# An antibody Fv against a cyanobacterial isopropylmalate/homocitrate/citramalate synthase

The starting design is an antibody Fv that sits across the helices of an isopropylmalate/homocitrate/citramalate synthase from Cyanophyceae, possibly a single domain of that protein. All structures here are predicted, and the rankings are computed from them rather than measured.

Target sequence: MKDHATFIAPCSTYRGVVRPENLVFNANLQEFAQRVGFICNLETNGKLSPEEAFHELQSLWASLEGSYENLGVGQEPFGSNPQ

Starting design: VH: QVQLVQSGAEVKKPGASVKVSCKASGYTITNYLINWMRQAPGQGLEWMGWIFNVTLFTTYADKFQGRVTFTLDTSISTAYMELSRLRSDDTAVYYCARLDVPSKYSKLDKWGQGTLVTVSS VL: DVVMTQSPLSLPVTLGQPASISCRSSQSLVLRTGNNSLHWYLQKPGQSPQLLIYGASKRLWGVPDRFSGSGSGTDFTLKISRVEAEDVGVYYCMQLLRLIITFGQGTKLEIK

Structure prediction before any mutation:
């Protein structure tokens, strides 16, 4: 899968609890969902083998998990400046 | 490869404002934070905060709250840092750096070349 | 809130000899998965900082294997097995918990 920034639809408005970690995670989750859709379409159309599609999904998951971890989602509130 | 190119050096008087730009060249769209740091002559690195490209949400370090504003013009891939009410101890090299946020290991590996801002009477 | 403390602040080294730089944080930098949000930078004279080590111990692609990072929690070490002339500069540790960045004071490595 080539660099696919041009295929990603604009992020939908987040309407949950406004915190820096939640906003960033939500944007990442929306991108993840779109990229999973791309992988699914490519596999369905025979452009990725099932093994290739699974490997791509593992990579996407590692990135989402890493961002969840680094953002501290669900942990202590962000520092003294975030709203 | 993404490169960050900053605007040129500035000389300002106390009480003025400065606006430093940071343009991505070779850029591809993804979710990222543009972080701003500064470094006074002979001193260490100091984090000023960041702006998120998707929502334009900003976070500022306490020291700069109320004096700094980050903006981002996504149409030209250019971030801006504006620091107001300048004083002589604001003399520093100002850096932008990009943090890609969908990443297994968050790492701040894309830095601009730095912009010297000199504040003198 | 997280304070990063480096030692030494000045490090004169003979070419070919090892160097070691310590970094201590006021809070644990361990993430949920056991990884550490601790990174090492080199700022060569007249240049922007460049990333060497991320996640305490992982070398960025292209960084020579004479650089190694170790440690976990609050105590971290950067080692250079044999110092070369191009290693001159200021080394910074950096933490990135919850997207808040703190740098250590820097360690100036010089050839004596």
């Amino acid at each position: 899968m080539k660099d696919h920034a041009t295929f990603i639809a604009p992020c939908s408005t987040y309407r949950g609890v406004v915190r820096p970690e939640n906003l960033v995670f939500n944007a990442n989750l929306q991108e993840f969902a779109q990229r999973v859709g791309f992988i699914c379409n490519l596999e369905t159309n025979g452009k990725l083998s099932p093994e290739e599609a699974f490997h791509e999904l593992q990579s996407l998951w590692a990135s989402l998990e890493g961002s969840y971890e680094n953002l501290g989602v669900g942990q202590e509130p962000f520092g003294s400046n975030p709203q | 490869q993404v490169q960050l190119v900053q605007s040129g050096a500035e000389v300002k008087k106390p009480g003025a404002s400065v606006k430093v730009s940071c343009k991505a060249s070779g850029y591809t769209i993804t979710n990222y934070l543009i972080n701003w740091m500064r470094q006074a002559p002979g001193q260490g690195l100091e984090w000023m905060g960041w702006i998120f490209n998707v929502t334009l949400f900003t976070t500022y370090a306490d020291k700069f709250q109320g004096r700094v504003t980050f903006t981002l013009d996504t149409s030209i891939s250019t971030a801006y840092m504006e620091l107001s009410r300048l004083r002589s101890d604001d003399t520093a090299v100002y850096y932008c750096a990009r943090l890609d946020v969908p990443s297994k290991y968050s790492k701040l590996d894309k830095w601009g070349q730095g912009t010297l801002v000199t504040v003198s009477s | 809130d997280v304070v990063m403390t480096q030692s030494p602040l000045s490090l004169p080294v003979t070419l070919g000899q090892p160097a070691s730089i310590s970094c201590r944080s006021s809070q644990s930098l361990v993430l949920r998965t056991g990884n550490n949000s601790l990174h090492w930078y080199l700022q060569k004279p007249g240049q922007s900082p460049q990333l060497l080590i991320y996640g305490a111990s992982k070398r960025l692609w292209g960084v020579p294997d004479r650089f190694s990072g170790s440690g976990s929690g609050t105590d971290f070490t950067l080692k250079i097995s044999r110092v070369e002339a191009e290693d001159v500069g200021v080394y910074y540790c950096m933490q990135l918990l919850r997207l808040i960045i703190t740098f250590g004071q820097g360690t100036k490595l010089e050839i004596k």

Numbering runs sequentially along each chain, without an antibody scheme. Binder residues are labelled heavy or light.

In CDR-H2, heavy Trp50, Phe52, Val54 and Phe57 cover a nonpolar patch formed by target Cys11, Pro20, Leu23, Val24 and Ala27. CDR-H1 meets target Ala27 and Asn28, while CDR-H3 reaches from target Val24 across to Asn70. The light chain lies mainly along the target's stretch from Tyr68 to Phe78. Each variant is compared with its parent, the best design up to that point.

## Asparagine in place of light Leu99

With asparagine at this CDR-L3 position, the variant ranks about level with the parent. Leucine rests against target Val24 and Leu71. Asparagine leaves Val24 but hydrogen-bonds to target Glu21 and the Leu71 backbone, so polar gains may offset the lost nonpolar contact.

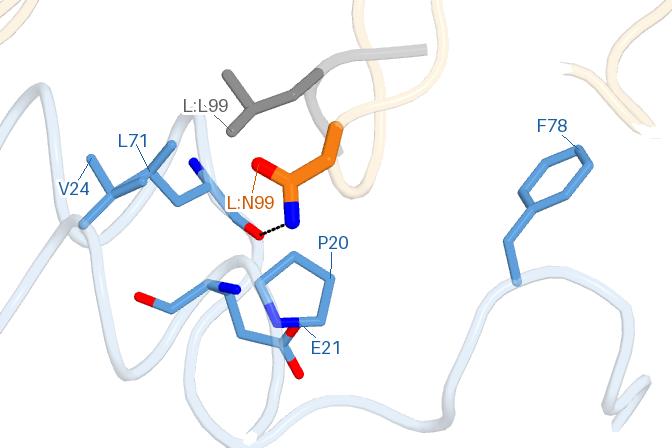
Asparagine (orange) in place of light Leu99 (gray), with target Glu21, Val24 and Leu71 in blue. In every panel, a dashed line is a polar contact in that particular model; some don't hold up in repeat predictions, and the text doesn't count them.

## Tyrosine in place of heavy Phe57

Tyrosine here in CDR-H2 leaves the ranking essentially unchanged. Either ring lies against target Pro20 and Leu23, and the added hydroxyl finds no bonding partner.

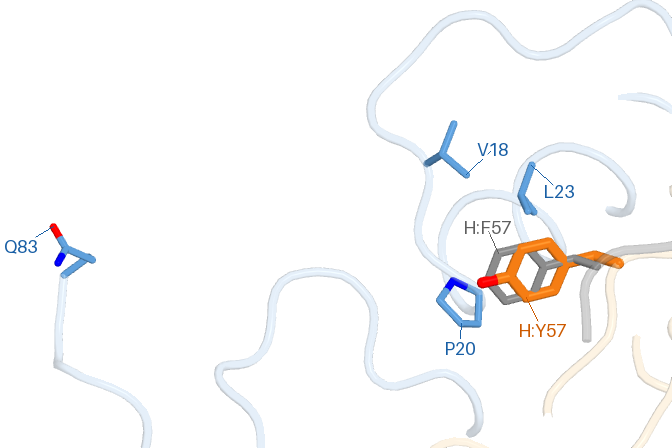
Tyrosine in place of heavy Phe57, beside target Pro20 and Leu23.

## Lysine in place of light Arg98

The lysine variant ranks alongside the parent. This CDR-L3 residue loses contact with target Phe78 but keeps its main-chain hydrogen bond to the backbone of target Asn70, which either side chain can support.

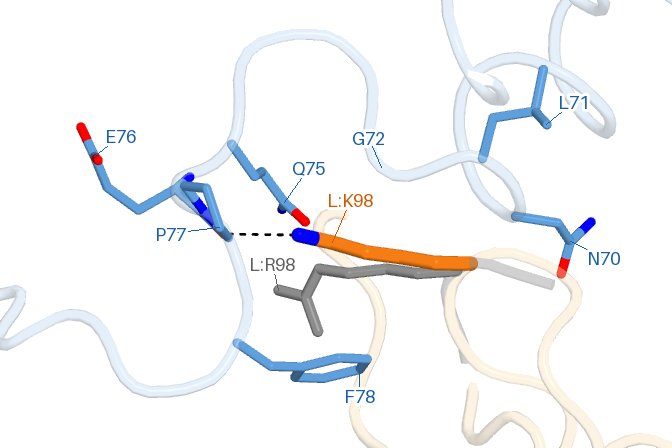
Lysine in place of light Arg98, near target Asn70 and Phe78.

## Tyrosine in place of heavy Phe52, leucine in place of heavy Lys104

Together, tyrosine in CDR-H2 and leucine in CDR-H3 rank lower. In the parent, heavy Phe52 covers target Val24 and Ala27, and heavy Lys104 meets target Ala62. The variant cannot be placed reliably on the target. A hydroxyl may suit the nonpolar patch poorly, but either mutation could be responsible.

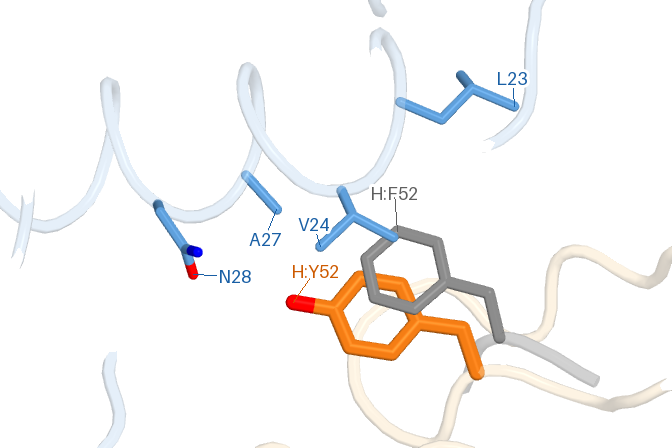
Tyrosine in place of heavy Phe52, with target Val24 and Ala27.

## Isoleucine in place of heavy Thr55, lysine in place of light Arg32

The ranking falls with isoleucine in CDR-H2 and lysine in CDR-L1. Heavy Thr55 has no persistent contact, whereas light Arg32 hydrogen-bonds to target Tyr68 and the Val73 backbone. Lysine may fail to reproduce those bonds, though the variant's pose is uncertain and the two effects cannot be separated.

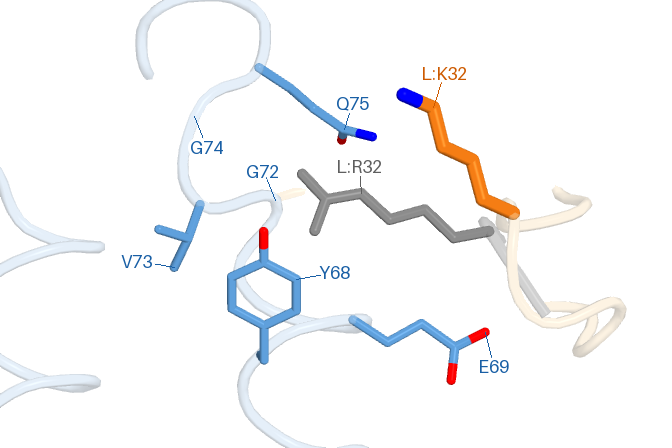
Lysine in place of light Arg32, overlaid on the parent's pose near target Tyr68, Val73 and Gln75.

## Tryptophan in place of heavy Tyr105

Tryptophan at this CDR-H3 position makes no appreciable difference to the ranking. Both residues only graze target Asn70, so the larger ring apparently has little to engage.

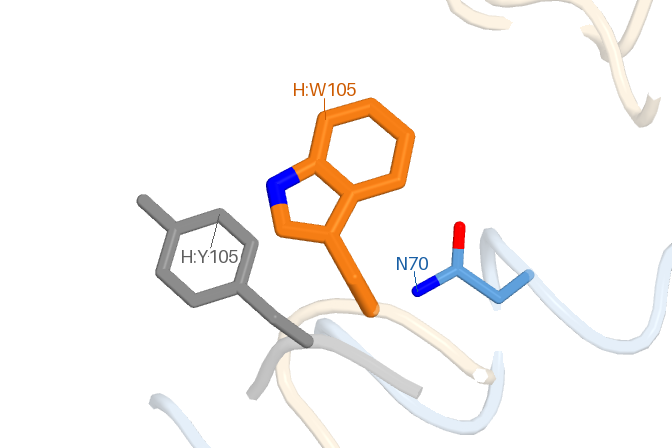
Tryptophan in place of heavy Tyr105, near target Asn70.

## Glutamine in place of light Gly34

The glutamine variant ranks about the same as the parent. Neither residue makes lasting contact with the target from this part of CDR-L1.

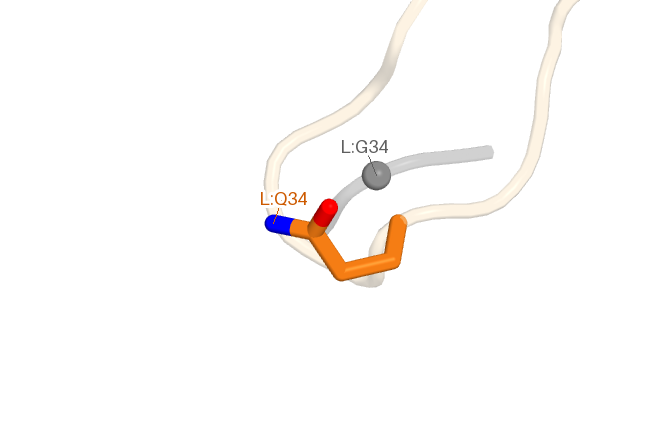
Glutamine in place of light Gly34, with no target residue near enough to show.

## Arginine in place of heavy Phe57, asparagine in place of light Arg32

This pairing of arginine and asparagine ranks lower, and no dependable pose emerges. It puts a charge where a ring covers target Pro20 and Leu23, and shortens the side chain that reaches target Tyr68, Val73 and Gln75. Either change could plausibly be costly.

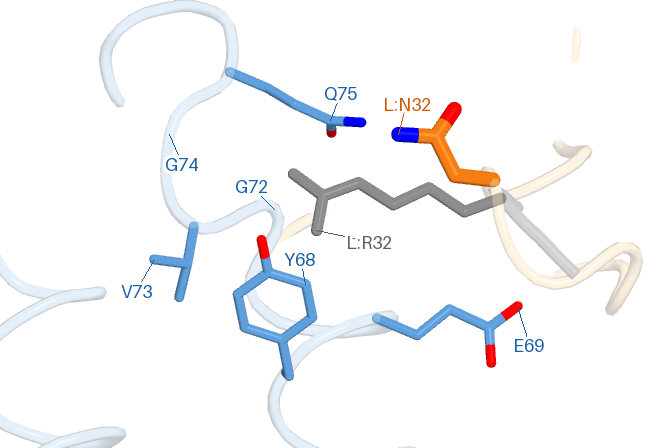
Asparagine in place of light Arg32, overlaid on the parent's pose near target Tyr68, Val73 and Gln75.

## Lysine in place of heavy Thr28, isoleucine in place of light Leu99

With lysine in CDR-H1 and isoleucine in CDR-L3, the ranking holds steady. Heavy position 28 has no stable contact before or after. Light Ile99 keeps target Leu71 and loses Val24, again suggesting that this Val24 contact is dispensable.

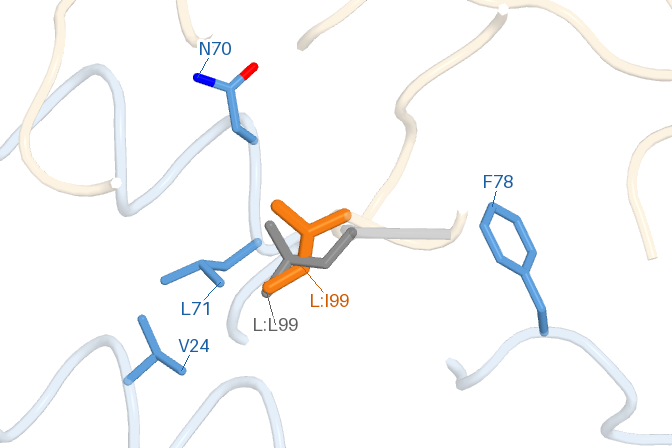
Isoleucine in place of light Leu99, with target Val24 and Leu71.

## Valine in place of heavy Phe52

Valine alone at this position ranks lower, so the starting design remains the parent. The variant's placement is too uncertain to assign contacts. Since valine is also nonpolar, the result suggests that target Val24 and Ala27 call for the reach and flat face of the phenyl ring.

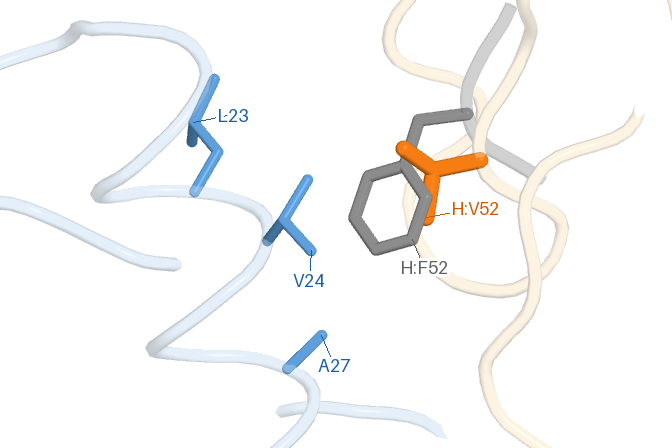
Valine in place of heavy Phe52, with target Leu23, Val24 and Ala27.

## Phenylalanine in place of heavy Pro102

The variant with phenylalanine in CDR-H3 ranks higher and becomes the parent. Proline contacts only target Asn28. The phenyl ring also reaches target Glu31, Phe32, Arg35, Leu60, Ser63 and Leu64, apparently filling a partly hydrophobic pocket between helices. Elsewhere, light Arg32 exchanges its hydrogen bond to target Tyr68 for a salt bridge with target Glu69.

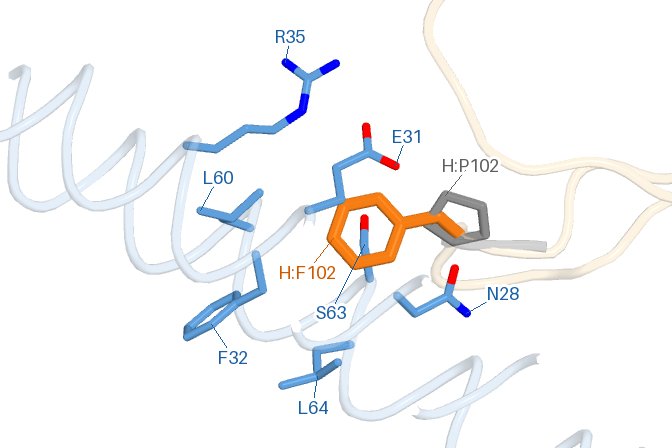
Phenylalanine in place of heavy Pro102, among target Asn28, Phe32, Leu60 and Leu64.

## Aspartate in place of heavy Ile29

Aspartate here in CDR-H1 ranks far higher and is carried forward with heavy Phe102. In the parent, isoleucine merely brushes target Ile8. Aspartate settles against Ile8 and hydrogen-bonds to its backbone, while its own main chain bonds to target Arg35.

A carboxylate is well suited to the exposed backbone NH groups of a loop. Heavy Thr30 and Asn31 also gain hydrogen bonds to target Glu31, so the benefit probably includes better seating of CDR-H1 as a whole.

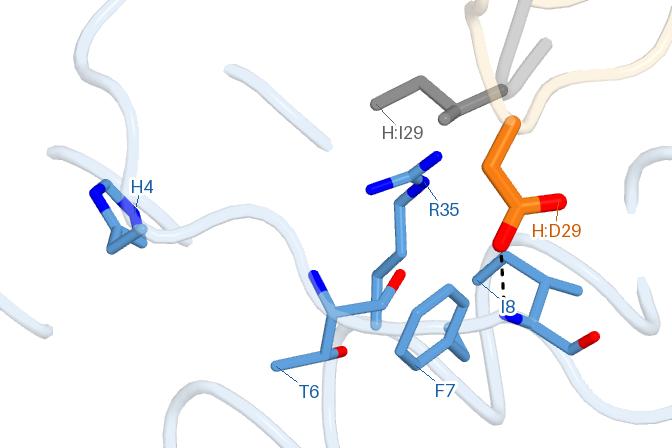
Aspartate in place of heavy Ile29, near target Phe7, Ile8 and Arg35.

## Arginine in place of heavy Phe102, leucine in place of light Ile100

Arginine in CDR-H3 with leucine in CDR-L3 ranks far lower. Heavy Arg102 forms a salt bridge with target Glu31, but abandons Phe32, Leu60 and Leu64 and approaches the positive charge of target Arg35. Light Leu100 loses the isoleucine's contact with target Phe78, and CDR-H1 loosens too. Vacating the pocket is a likely cost, although this pair does not isolate it.

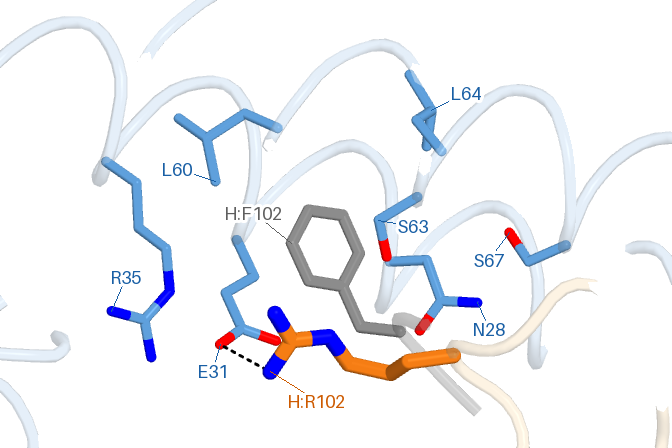
Arginine in place of heavy Phe102, with target Glu31, Arg35, Leu60 and Leu64.

## Tryptophan in place of heavy Phe102

Tryptophan, as a single mutation, also ranks far lower. It retains target Asn28, Phe32, Leu60 and Ser63 but loses Glu31 and Leu64. Heavy Asp29 and Asn31 give up contacts with target Ile8 and Ala27, respectively. The indole may be too bulky to fit without displacing the neighbouring loop.

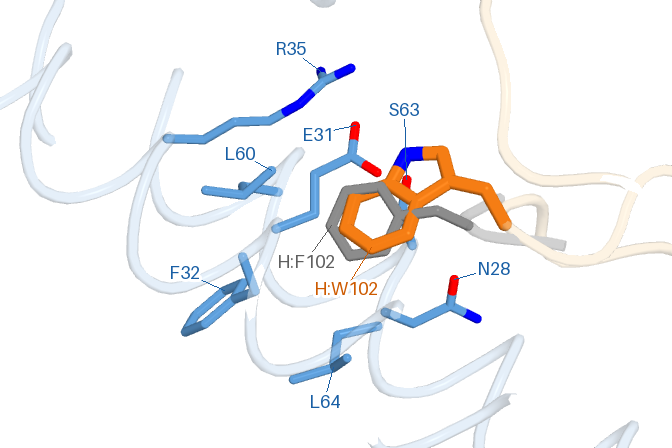
Tryptophan in place of heavy Phe102, among target Phe32, Leu60 and Leu64.

## Asparagine in place of light Thr33, serine in place of light Leu96

Asparagine in CDR-L1 and serine in CDR-L3 together rank higher, and both pass into the new parent. Light Thr33 touches target Glu69; asparagine keeps that contact and extends its amide to hydrogen-bond with target Glu65. Light position 96 only skims target Asn70 in either form, while the CDR-H3 backbone gains hydrogen bonds to that residue. The Glu65 bond is a plausible contributor, but the credit belongs to the pair.

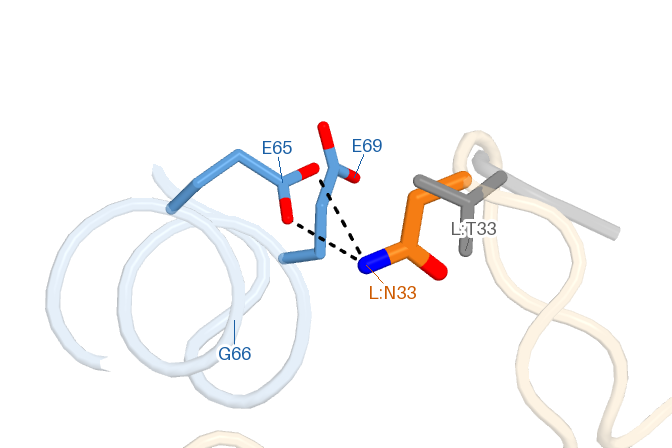
Asparagine in place of light Thr33, beside target Glu65 and Glu69.

## Leucine in place of heavy Tyr27, threonine in place of heavy Val54

Combining leucine in CDR-H1 with threonine in CDR-H2 lowers the ranking. Heavy Leu27 loses the tyrosine's faint contact with target Thr6 and Phe7. Heavy Thr54 meets target Cys11 and Ala27 just as valine does. These contacts explain little, though a hydroxyl against a nonpolar surface may be unfavorable.

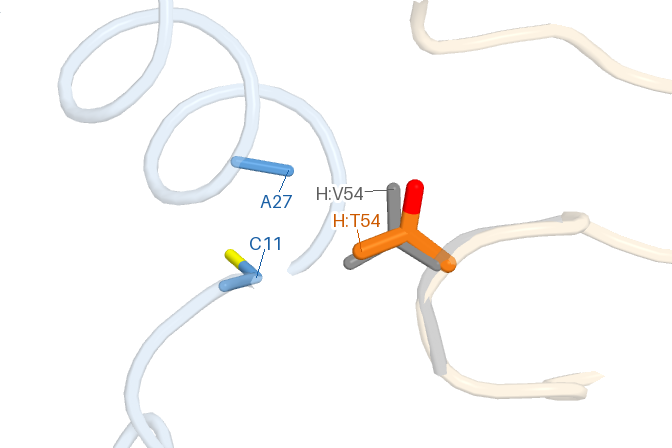
Threonine in place of heavy Val54, beside target Cys11 and Ala27.

## Asparagine in place of heavy Thr30, tyrosine in place of light Leu31

The variant with asparagine in CDR-H1 and tyrosine in CDR-L1 ranks lower. Light Tyr31 keeps the leucine's contacts with target Glu69 and Asn70 and adds a hydrogen bond to the latter. However, heavy Asn30 loses the threonine's bond to target Glu31, and heavy Asp29 releases target Ile8 and Arg35. The CDR-H1 losses probably outweigh the new bond.

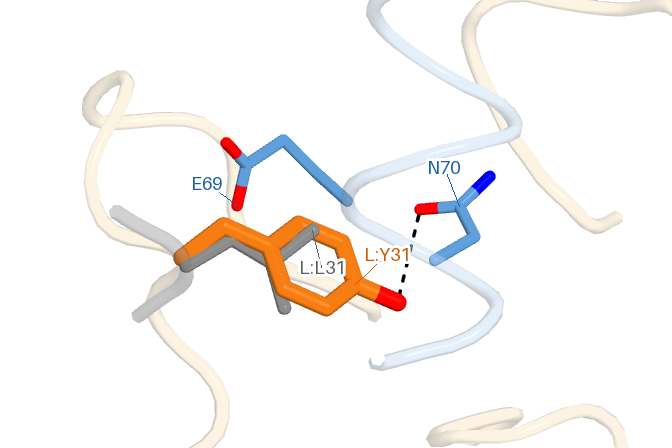
Tyrosine in place of light Leu31, beside target Glu69 and Asn70.

## The final design and what the target favors

The best design ranks far higher than the start. It carries aspartate in place of heavy Ile29, phenylalanine in place of heavy Pro102, asparagine in place of light Thr33 and serine in place of light Leu96. Its interface is predicted with confidence.

Final design: VH: QVQLVQSGAEVKKPGASVKVSCKASGYTDTNYLINWMRQAPGQGLEWMGWIFNVTLFTTYADKFQGRVTFTLDTSISTAYMELSRLRSDDTAVYYCARLDVFSKYSKLDKWGQGTLVTVSS VL: DVVMTQSPLSLPVTLGQPASISCRSSQSLVLRNGNNSLHWYLQKPGQSPQLLIYGASKRLWGVPDRFSGSGSGTDFTLKISRVEAEDVGVYYCMQSLRLIITFGQGTKLEIK

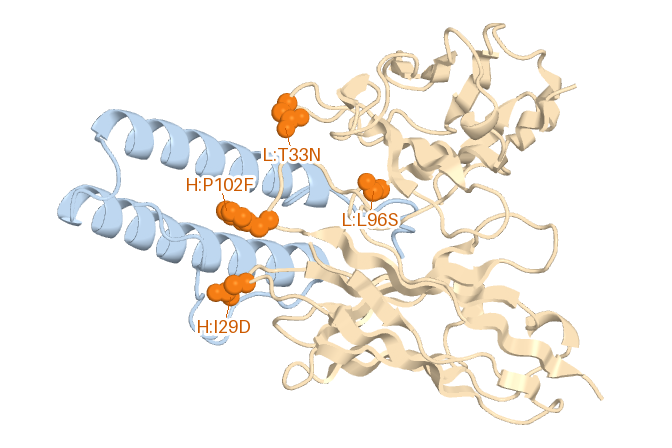
The final complex, with the target pale blue, the binder pale orange and the side chains that differ from the start as orange spheres.

On the heavy chain, the predictions favor a phenyl ring at position 102, against target Phe32, Leu60 and Leu64. They also favor short polar residues in CDR-H1, with heavy Asp29 bonding to the backbone of target Phe7 and Ile8, and heavy Thr30 and Asn31 to target Glu31. The target's nonpolar patch is well served by heavy Phe52, Val54 and an aromatic ring at heavy position 57.

On the light chain, the favored arrangement sets Arg32 and Asn33 against the target's acidic Glu69 and Glu65, with light Ser96 accompanying them. Heavy positions 28 and 105 and light positions 34, 98 and 99 tolerate the mutations tried, without gain.

For predicted binding, the clearest things to avoid are enlarging heavy Phe102 to tryptophan and shrinking heavy Phe52 to valine. The paired mutations argue more tentatively against putting charged or polar groups on the nonpolar surfaces, replacing light Arg32, or disturbing the hydrogen bonds of CDR-H1.